Client: The target is a PepSY domain-containing protein from Halovivax, possibly just one domain of it: MTTTKSRVPTQGVPSVDAATRHAADALESAGYEAIDVSLPHRTRSTWIVPATTAAGRVRVHIDPRSGATRIVDLDE

The starting nanobody, numbered sequentially like the target, is: QVQLQESGGGLVQPGGSLRLSCAASGRILSRSAMSWFRQAPGKEREFVATARWSTGRTFYADSVQGRFTVSRDNAKNTVYLQMNSLKPEDTAVYYCAIFQFEDIDNPKKYWGQGTQVTVSS

This is the structural model for those sequences.
């Protein structure tokens, strides 16, 4: 059973610039301060967006279809 | 919850030094960051420095790098900010903050009441 999956037709997180903004918004909404987002990196299924904050270094994982985010603490 | 009290502020001449302290009361999680922010009149609050509670890793704003040193004493639940080579533009109310990561997606933030630092001739 093999299916070729087309790109998601809805407005997800389609670009580096979109991933940058999305990660910054997610961190700000979560309550992080002094956010400085670094260059996003795309895997097959996920945007990986490193950032520094007043609380230390984090990585934001973004589902490019849904925009769902998960924050990973890099200093623990 | 956590309460924070800053101390050590005052009036100092340009080029002088001050040491701020921030004592925390209450439960501090091992995965926490203790930070200094400052706010000058008419300006937005800005980040100054952070120490991670368990690892001791530190982070500084560019404007203070090389002049300020943050440190912590875990046994006393206290973080310090050593401020050297002070300039008039360092004049501000300095706030201590703690970020607690019970939930990394929604860290709890606690703020102190602030201590005034004035750098003037």
């Amino acid at each position: 059973m093999t299916t070729t999956k087309s790109r998601v037709p809805t407005q997800g997180v389609p670009s580096v610039d979109a991933a940058t903004r999305h990660a910054a918004d997610a961190l700000e909404s979560a309550g992080y301060e002094a956010i400085d987002v670094s260059l996003p990196h795309r895997t097959r299924s996920t945007w990986i967006v490193p950032a520094t904050t007043a609380a230390g270094r984090v990585r934001v994982h973004i589902d490019p279809r849904s925009g769902a985010t998960r924050i990973v603490d890099l200093d623990e | 919850q956590v309460q924070l009290q800053e101390s050590g502020g005052g009036l100092v001449q340009p080029g002088g030094s001050l040491r701020l302290s921030c004592a925390a009361s209450g439960r501090i999680l091992s995965r926490s960051a203790m930070s200094w922010f400052r706010q000058a009149p008419g300006k937005e609050r800005e980040f100054v420095a952070t120490a991670r509670w368990s690892t001791g890793r530190t982070f500084y704003a560019d404007s203070v790098q090389g002049r300020f040193t943050v440190s912590r004493d875990n046994a006393k639940n206290t973080v310090y900010l050593q401020m050297n080579s002070l300039k008039p533009e360092d004049t501000a109310v300095y706030y201590c903050a703690i970020f607690q990561f019970e939930d990394i997606d929604n860290p709890k933030k606690y703020w102190g009441q602030g201590t005034q630092v004035t750098v003037s001739s």

Consultant: Every structure and every effect on binding here is a computed prediction, not a measurement.

Client: Predict the outcome of R52K/T55S/F59L on complex formation. In the binder's CDR2, Arg52 forms salt bridges with target Asp73 and Glu76, Thr55 grazes Asp75 and Glu76, and Phe59 rests on Gly56 and Asp75.

Consultant: Complex formation is predicted to be essentially unaffected, so the start remains the working design. Lys52 keeps the bridge to Asp73 but not Glu76, while Ser55 and Leu59 only skim the target. Retaining positive charge beside this acidic stretch may suffice here.

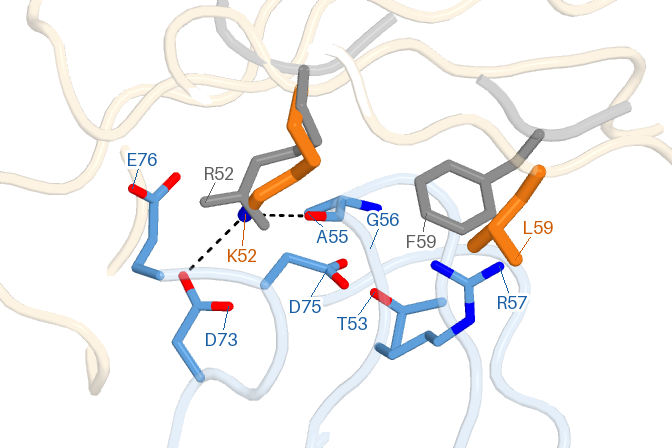
R52K and F59L near target Asp73, Asp75 and Glu76, with old side chains gray, new ones orange and target residues blue. These views use one predicted model apiece and draw its polar contacts as dashes; the text counts only contacts that most of the models share.

Client: Does R52K/T55S/K109N make a weaker binder? Lys109, in CDR3, pairs with target Glu33 and hydrogen-bonds to the Gly31 backbone.

Consultant: Yes, a much weaker one is predicted. Asn109 keeps the hydrogen bond but cannot form the salt bridge, and binder Arg31 loses Asp73. The previous variant tolerated R52K/T55S, so I suspect the missing charge at 109, although that variant also carried F59L.

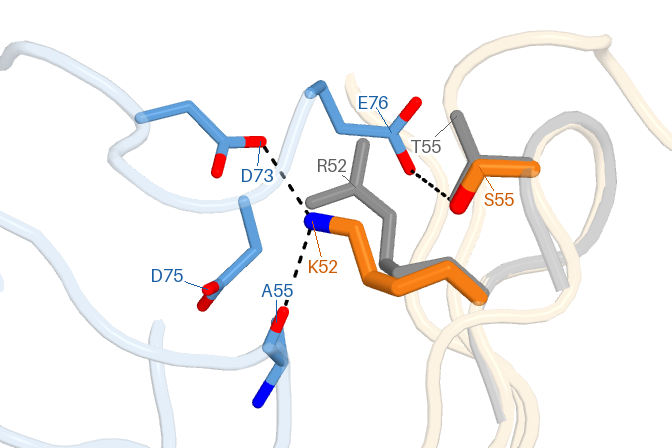
R52K and T55S near target Asp73, Asp75 and Glu76, with the old binder laid onto the new pose.

Client: What is the expected affinity change for T50I/T55S/F101Y? Thr50, in CDR2, hydrogen-bonds to the backbone of target Ala54, and Phe101, in CDR3, lies against Tyr32 and Ala55.

Consultant: A large predicted decrease, with no reliable model of the complex. Isoleucine lacks threonine's hydrogen-bonding hydroxyl, and tyrosine adds a polar group to a hydrophobic contact. Either could matter.

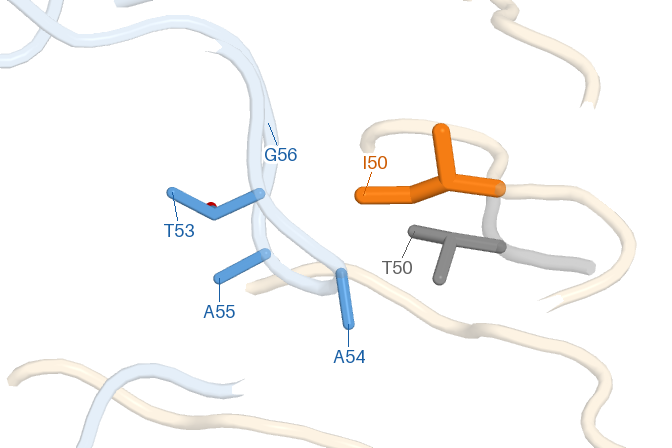
T50I beside target Thr53, Ala54, Ala55 and Gly56.

Client: How would R31P/F59Y affect complex formation? Arg31, in CDR1, pairs with target Asp73 and touches Glu76; Phe59 covers Gly56 and Asp75.

Consultant: It is predicted to be strongly disfavoured, and the binder finds no convincing placement. Proline removes a charge facing the acidic stretch and constrains the loop, but I cannot separate that from the tyrosine's effect.

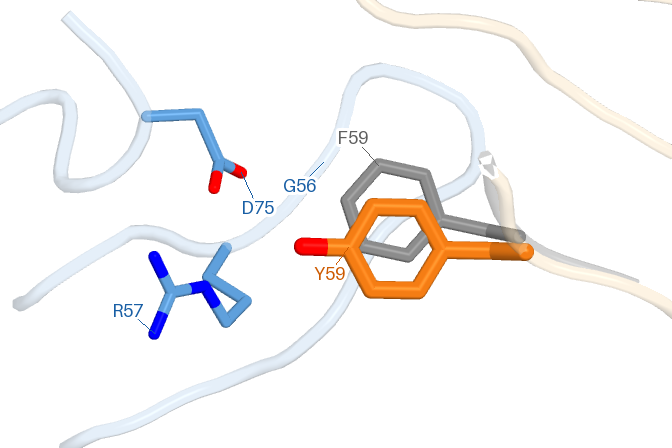
F59Y near target Gly56, Arg57 and Asp75, with the variant laid onto the earlier design's pose.

Client: Might R52Y/S54F/K109P weaken binding? Binder Arg52 and Lys109 make the salt bridges we discussed, and Ser54, in CDR2, hydrogen-bonds to target Glu76.

Consultant: Yes, the prediction is far weaker binding, without a dependable pose. Positive charge disappears from both CDR2 and CDR3, which probably suits the target's acidic loops poorly.

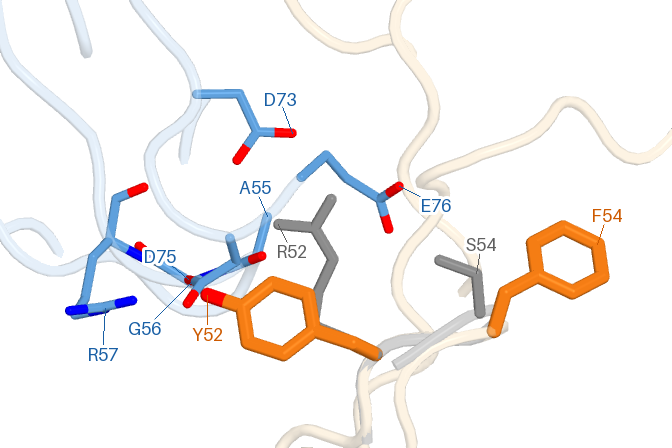
R52Y and S54F near target Asp73, Asp75 and Glu76, with the variant laid onto the earlier design's pose.

Client: What affinity change is expected from R31P/F101Y? That replaces the binder's arginine facing target Asp73 and its phenylalanine against Tyr32 and Ala55.

Consultant: A steep predicted decrease, again with an uncertain pose. Both mutations have appeared in other poorly predicted variants, but never alone, so either or both could be responsible.

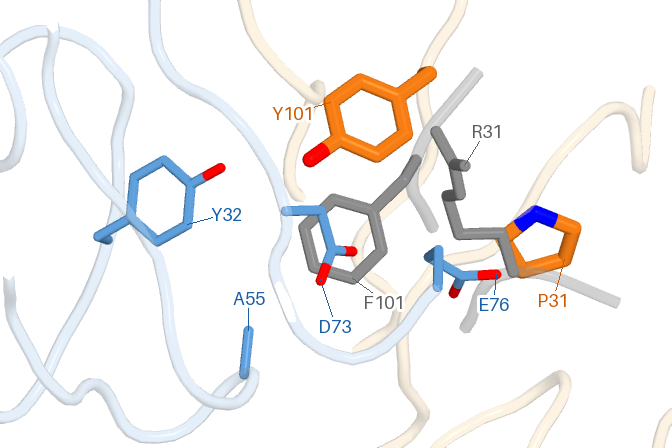
F101Y and R31P with target Tyr32, Ala55, Asp73 and Glu76.

Client: Predict the effect of S54Y/P107M on complex formation. Binder Ser54 bonds to target Glu76, and Pro107, in CDR3, leans on Tyr32.

Consultant: It is predicted to stay about the same, and the working design is unchanged. Tyr54 makes no lasting contact, while Met107 sits against target Gly31 and Tyr32 and forms a backbone hydrogen bond with Ala30. Either the serine's bond matters little or the gain offsets its loss.

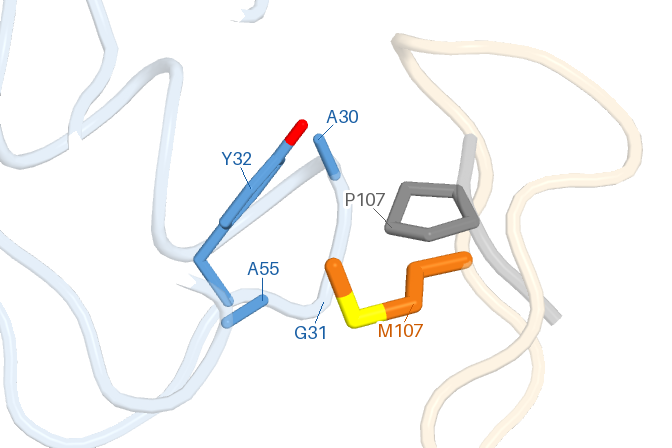
P107M beside target Ala30, Gly31 and Tyr32.

Client: Is S35W/T55R/K109Y a weaker binder? Ser35, in CDR1, hydrogen-bonds to the backbone of target Ala54, Thr55 is peripheral, and Lys109 pairs with Glu33.

Consultant: Yes, it is predicted to be much weaker, and no trustworthy pose emerges. Tryptophan may crowd the space around target Ala54, and tyrosine cannot replace the lysine's charge.

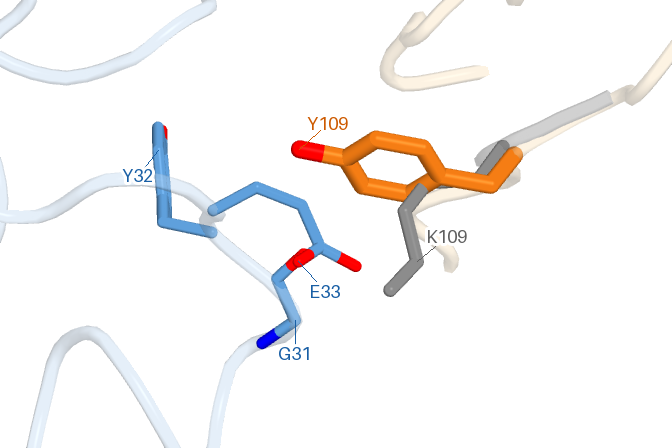
K109Y near target Gly31, Tyr32 and Glu33, with the variant laid onto the earlier design's pose.

Client: What is the expected affinity change for F99Y/F101L/D105G, all in CDR3? Phe99 contacts target Glu33, Ala54 and Ala55, Phe101 contacts Tyr32 and Ala55, and Asp105 brushes Ala30 and Ile71.

Consultant: A predicted increase, making this the working design. Tyr99 hydrogen-bonds to target Glu33 while still covering the alanines, Leu101 keeps the phenylalanine's partners, and Gly105 remains marginal. The new bond could help, as could shedding a negative charge near an acidic surface.

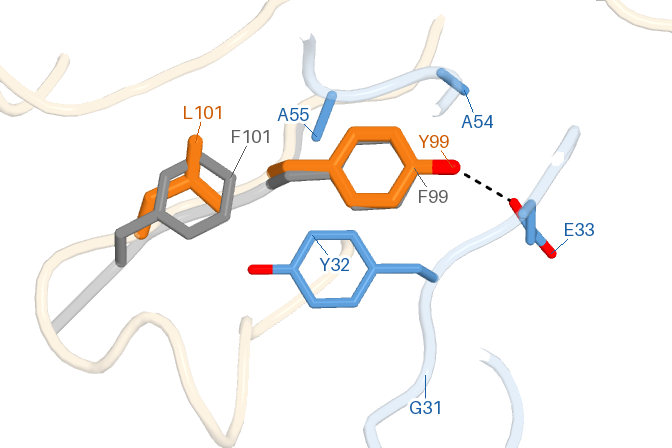
F99Y and F101L against target Tyr32, Glu33, Ala54 and Ala55.

Client: What does Y99F/I104L/G105A do to complex formation? It removes that hydroxyl and changes the barely engaged Gly105. Ile104 nestles against target Tyr32, Ile71 and Asp73, with a backbone hydrogen bond to Tyr32.

Consultant: Complex formation is predicted to be favoured, and all three mutations carry forward. Leu104 keeps the backbone bond and lies along target Ile71, Val72 and Asp73, perhaps fitting that strand better. Ala105 still contributes little contact. Phe99 gives up the bond to Glu33, so that bond appears dispensable.

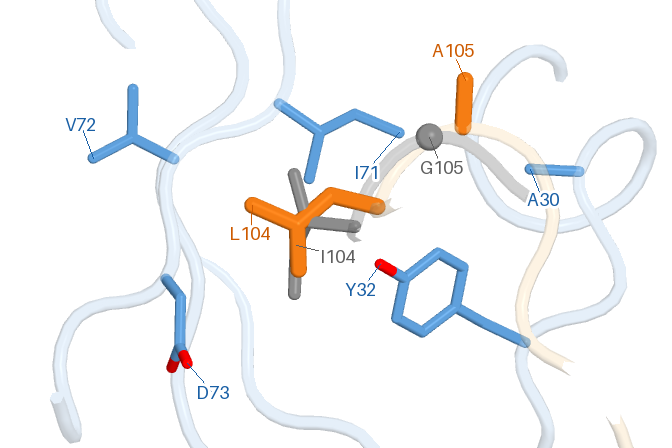
I104L and G105A near target Ala30, Tyr32, Ile71, Val72 and Asp73.

Client: Would S54N/T55F/L104R make this binder weaker? Ser54 and Thr55 now both meet target Glu76, and Leu104 lies along Ile71 to Asp73.

Consultant: Yes, far weaker by prediction. Asn54 bonds to the target's Asp75 backbone instead, Phe55 has no stable partner, and Arg104 retains only the backbone bond to Tyr32. Binder Arg52 also loses its bridge to Glu76. Losing the hydrophobic fit at 104 is a plausible cause, though the CDR2 changes may contribute.

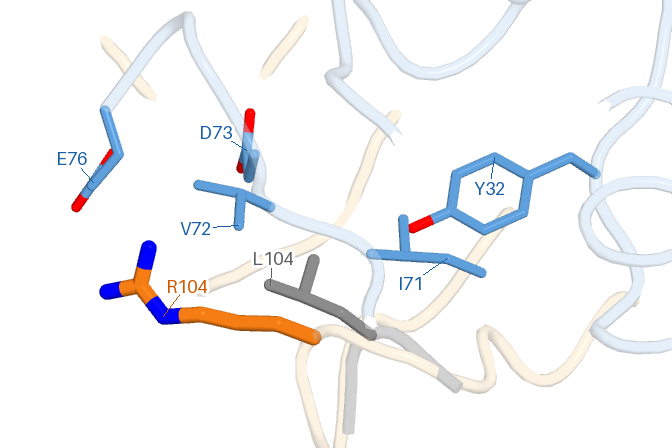
L104R with target Tyr32, Ile71, Val72 and Asp73.

Client: What affinity change should I expect for T50H/F99L? Binder Thr50 bonds to target Ala54, and Phe99 spans Glu33, Ala54 and Ala55.

Consultant: A large decrease is predicted. His50 keeps the hydrogen bond and also reaches Ala55, but Leu99 touches only Ala55, and binder Phe59 loses its hold on target Gly56, Arg57 and Asp75. Leucine may cover too little of the alanine loop, or the larger histidine may disturb neighbouring packing.

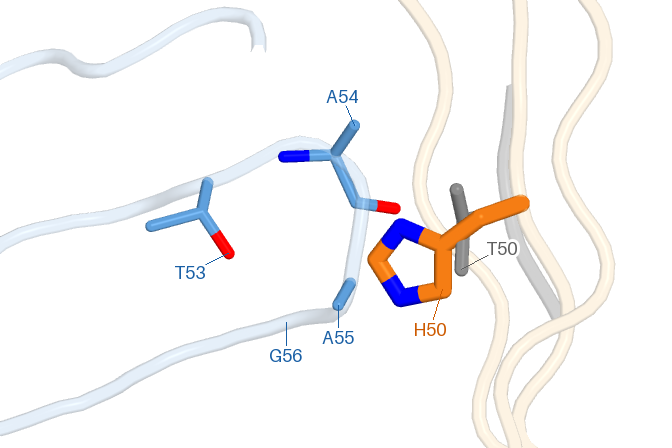
T50H beside target Thr53, Ala54, Ala55 and Gly56.

Client: Predict the outcome of L101K/L104I/A105N on complex formation. Leu101 touches target Ala55, Leu104 follows Ile71 to Asp73, and Ala105 skims Ala30 and Ile71.

Consultant: It is predicted to be strongly disfavoured. Lys101 gains salt bridges to target Asp73 and Asp75, but binder Arg52 loses its links to Asp73 and the Ala55 backbone. Ile104 no longer reaches Val72, and Asn105 stays marginal. The lysine may compete with the arginine, so extra salt bridges need not mean a net gain.

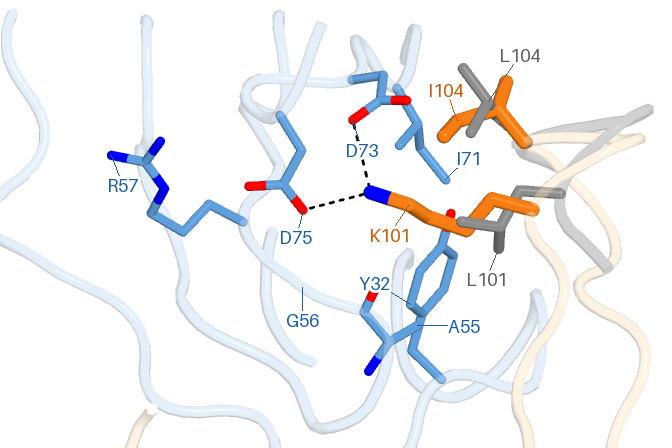
L104I and L101K near target Ala55, Ile71, Asp73 and Asp75.

Client: Does F59L/A105H weaken binding? Phe59 rests on target Gly56, Arg57 and Asp75, while Ala105 hardly reaches Ala30 and Ile71.

Consultant: No, it is predicted to bind more strongly, and it becomes the working design. His105 settles against target Arg70 and Ile71 and hydrogen-bonds to the Ile71 backbone. Leu59 meets target Thr52 and Arg57, and binder Thr55 and Thr58 gain hydrogen bonds to target Asp75 and Arg57, respectively. F59L appeared earlier in a neutral variant, which hints at the histidine without isolating it.

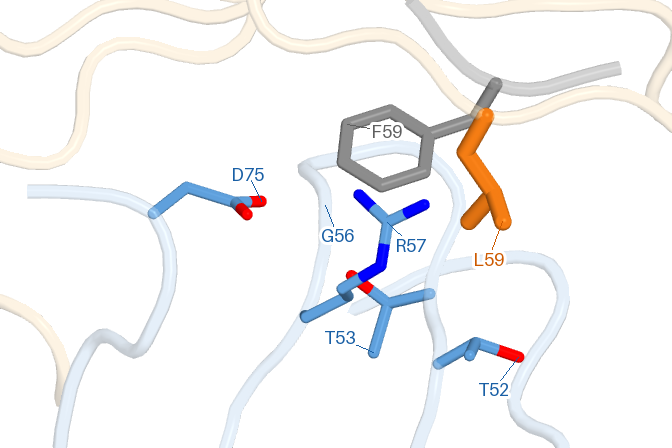
F59L near target Thr52, Gly56, Arg57 and Asp75.

Client: What is the expected affinity change for T50R/R52K? Thr50 still bonds to target Ala54, and Arg52 now bridges to Asp73, Asp75 and Glu76.

Consultant: A predicted decrease. Arg50 bonds to the target's Thr53 backbone instead, Lys52 keeps only the Asp75 bridge while bonding to the Ala55 backbone, and the hydrogen bonds just gained by binder Thr55 and Thr58 disappear. Lysine was tolerated in one earlier variant, so the bulk at 50 may matter as much as the narrower charge network.

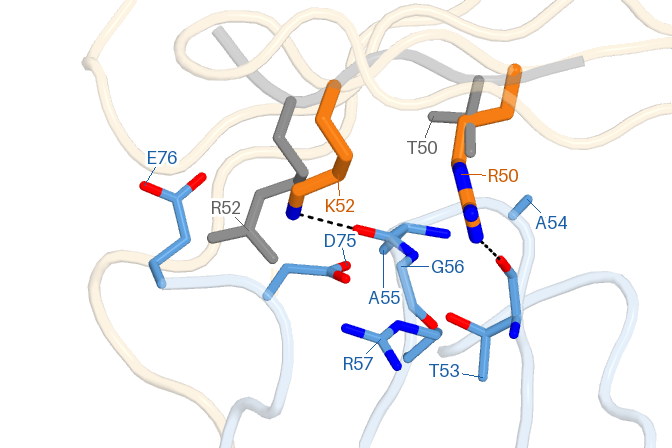
T50R and R52K near target Thr53, Ala54, Ala55, Asp75 and Glu76.

Client: How does S35W/R57E/F99K affect complex formation? Binder Ser35 and Phe99 both meet target Ala54. Binder Arg57, in CDR2, pairs with Asp75 but lies close to the target's own Arg57.

Consultant: It is predicted to be heavily disfavoured, with no credible pose. Glutamate might relieve repulsion between the arginines, but would face the negative Asp75. Added bulk at 35 and lost aromatic packing at 99 could also unsettle the alanine loop.

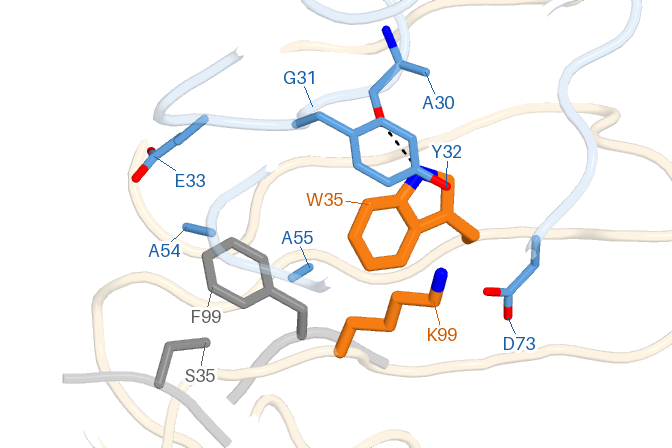
F99K and S35W near target Glu33, Ala54 and Ala55.

Client: Which design is best overall?

Consultant: The one carrying F59L/F101L/I104L/D105H relative to the start. Its predicted binding is far better, and its interface is confidently modelled: QVQLQESGGGLVQPGGSLRLSCAASGRILSRSAMSWFRQAPGKEREFVATARWSTGRTLYADSVQGRFTVSRDNAKNTVYLQMNSLKPEDTAVYYCAIFQLEDLHNPKKYWGQGTQVTVSS

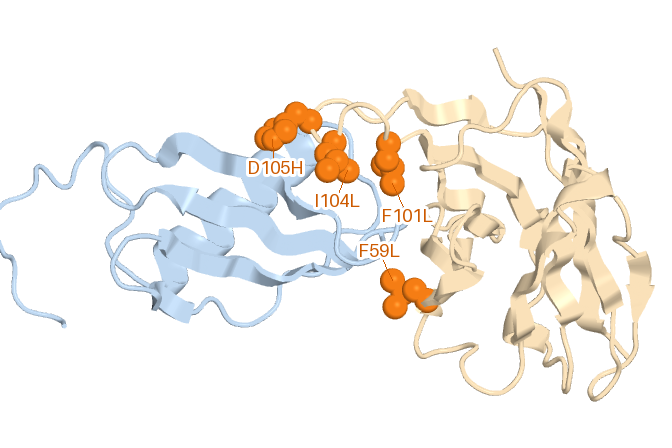
The whole final complex, with the target pale blue, the binder pale orange and side chains that differ from the start as orange spheres.

Client: What does this target want from a binder?

Consultant: The predictions favour a snug cradle for target Ala54 and Ala55: small hydrogen-bonding residues at binder positions 35 and 50, an aromatic ring at 99 and leucine at 101, supported by framework Phe37 and Phe47. They favour positive charge at 31, 52 and 57 facing target Asp73, Asp75 and Glu76, and lysine at 109 facing Glu33. Along the target's Ile71 strand, they favour a hydrophobic residue at 104 and histidine at 105. Leucine suits binder position 59, and 54 and 107 appear more forgiving.

They argue against bulk at 35 or 50, removing those positive charges, and putting charge at 99, 101 or 104. Since the mutations always come in groups, these preferences are inferences for any single position.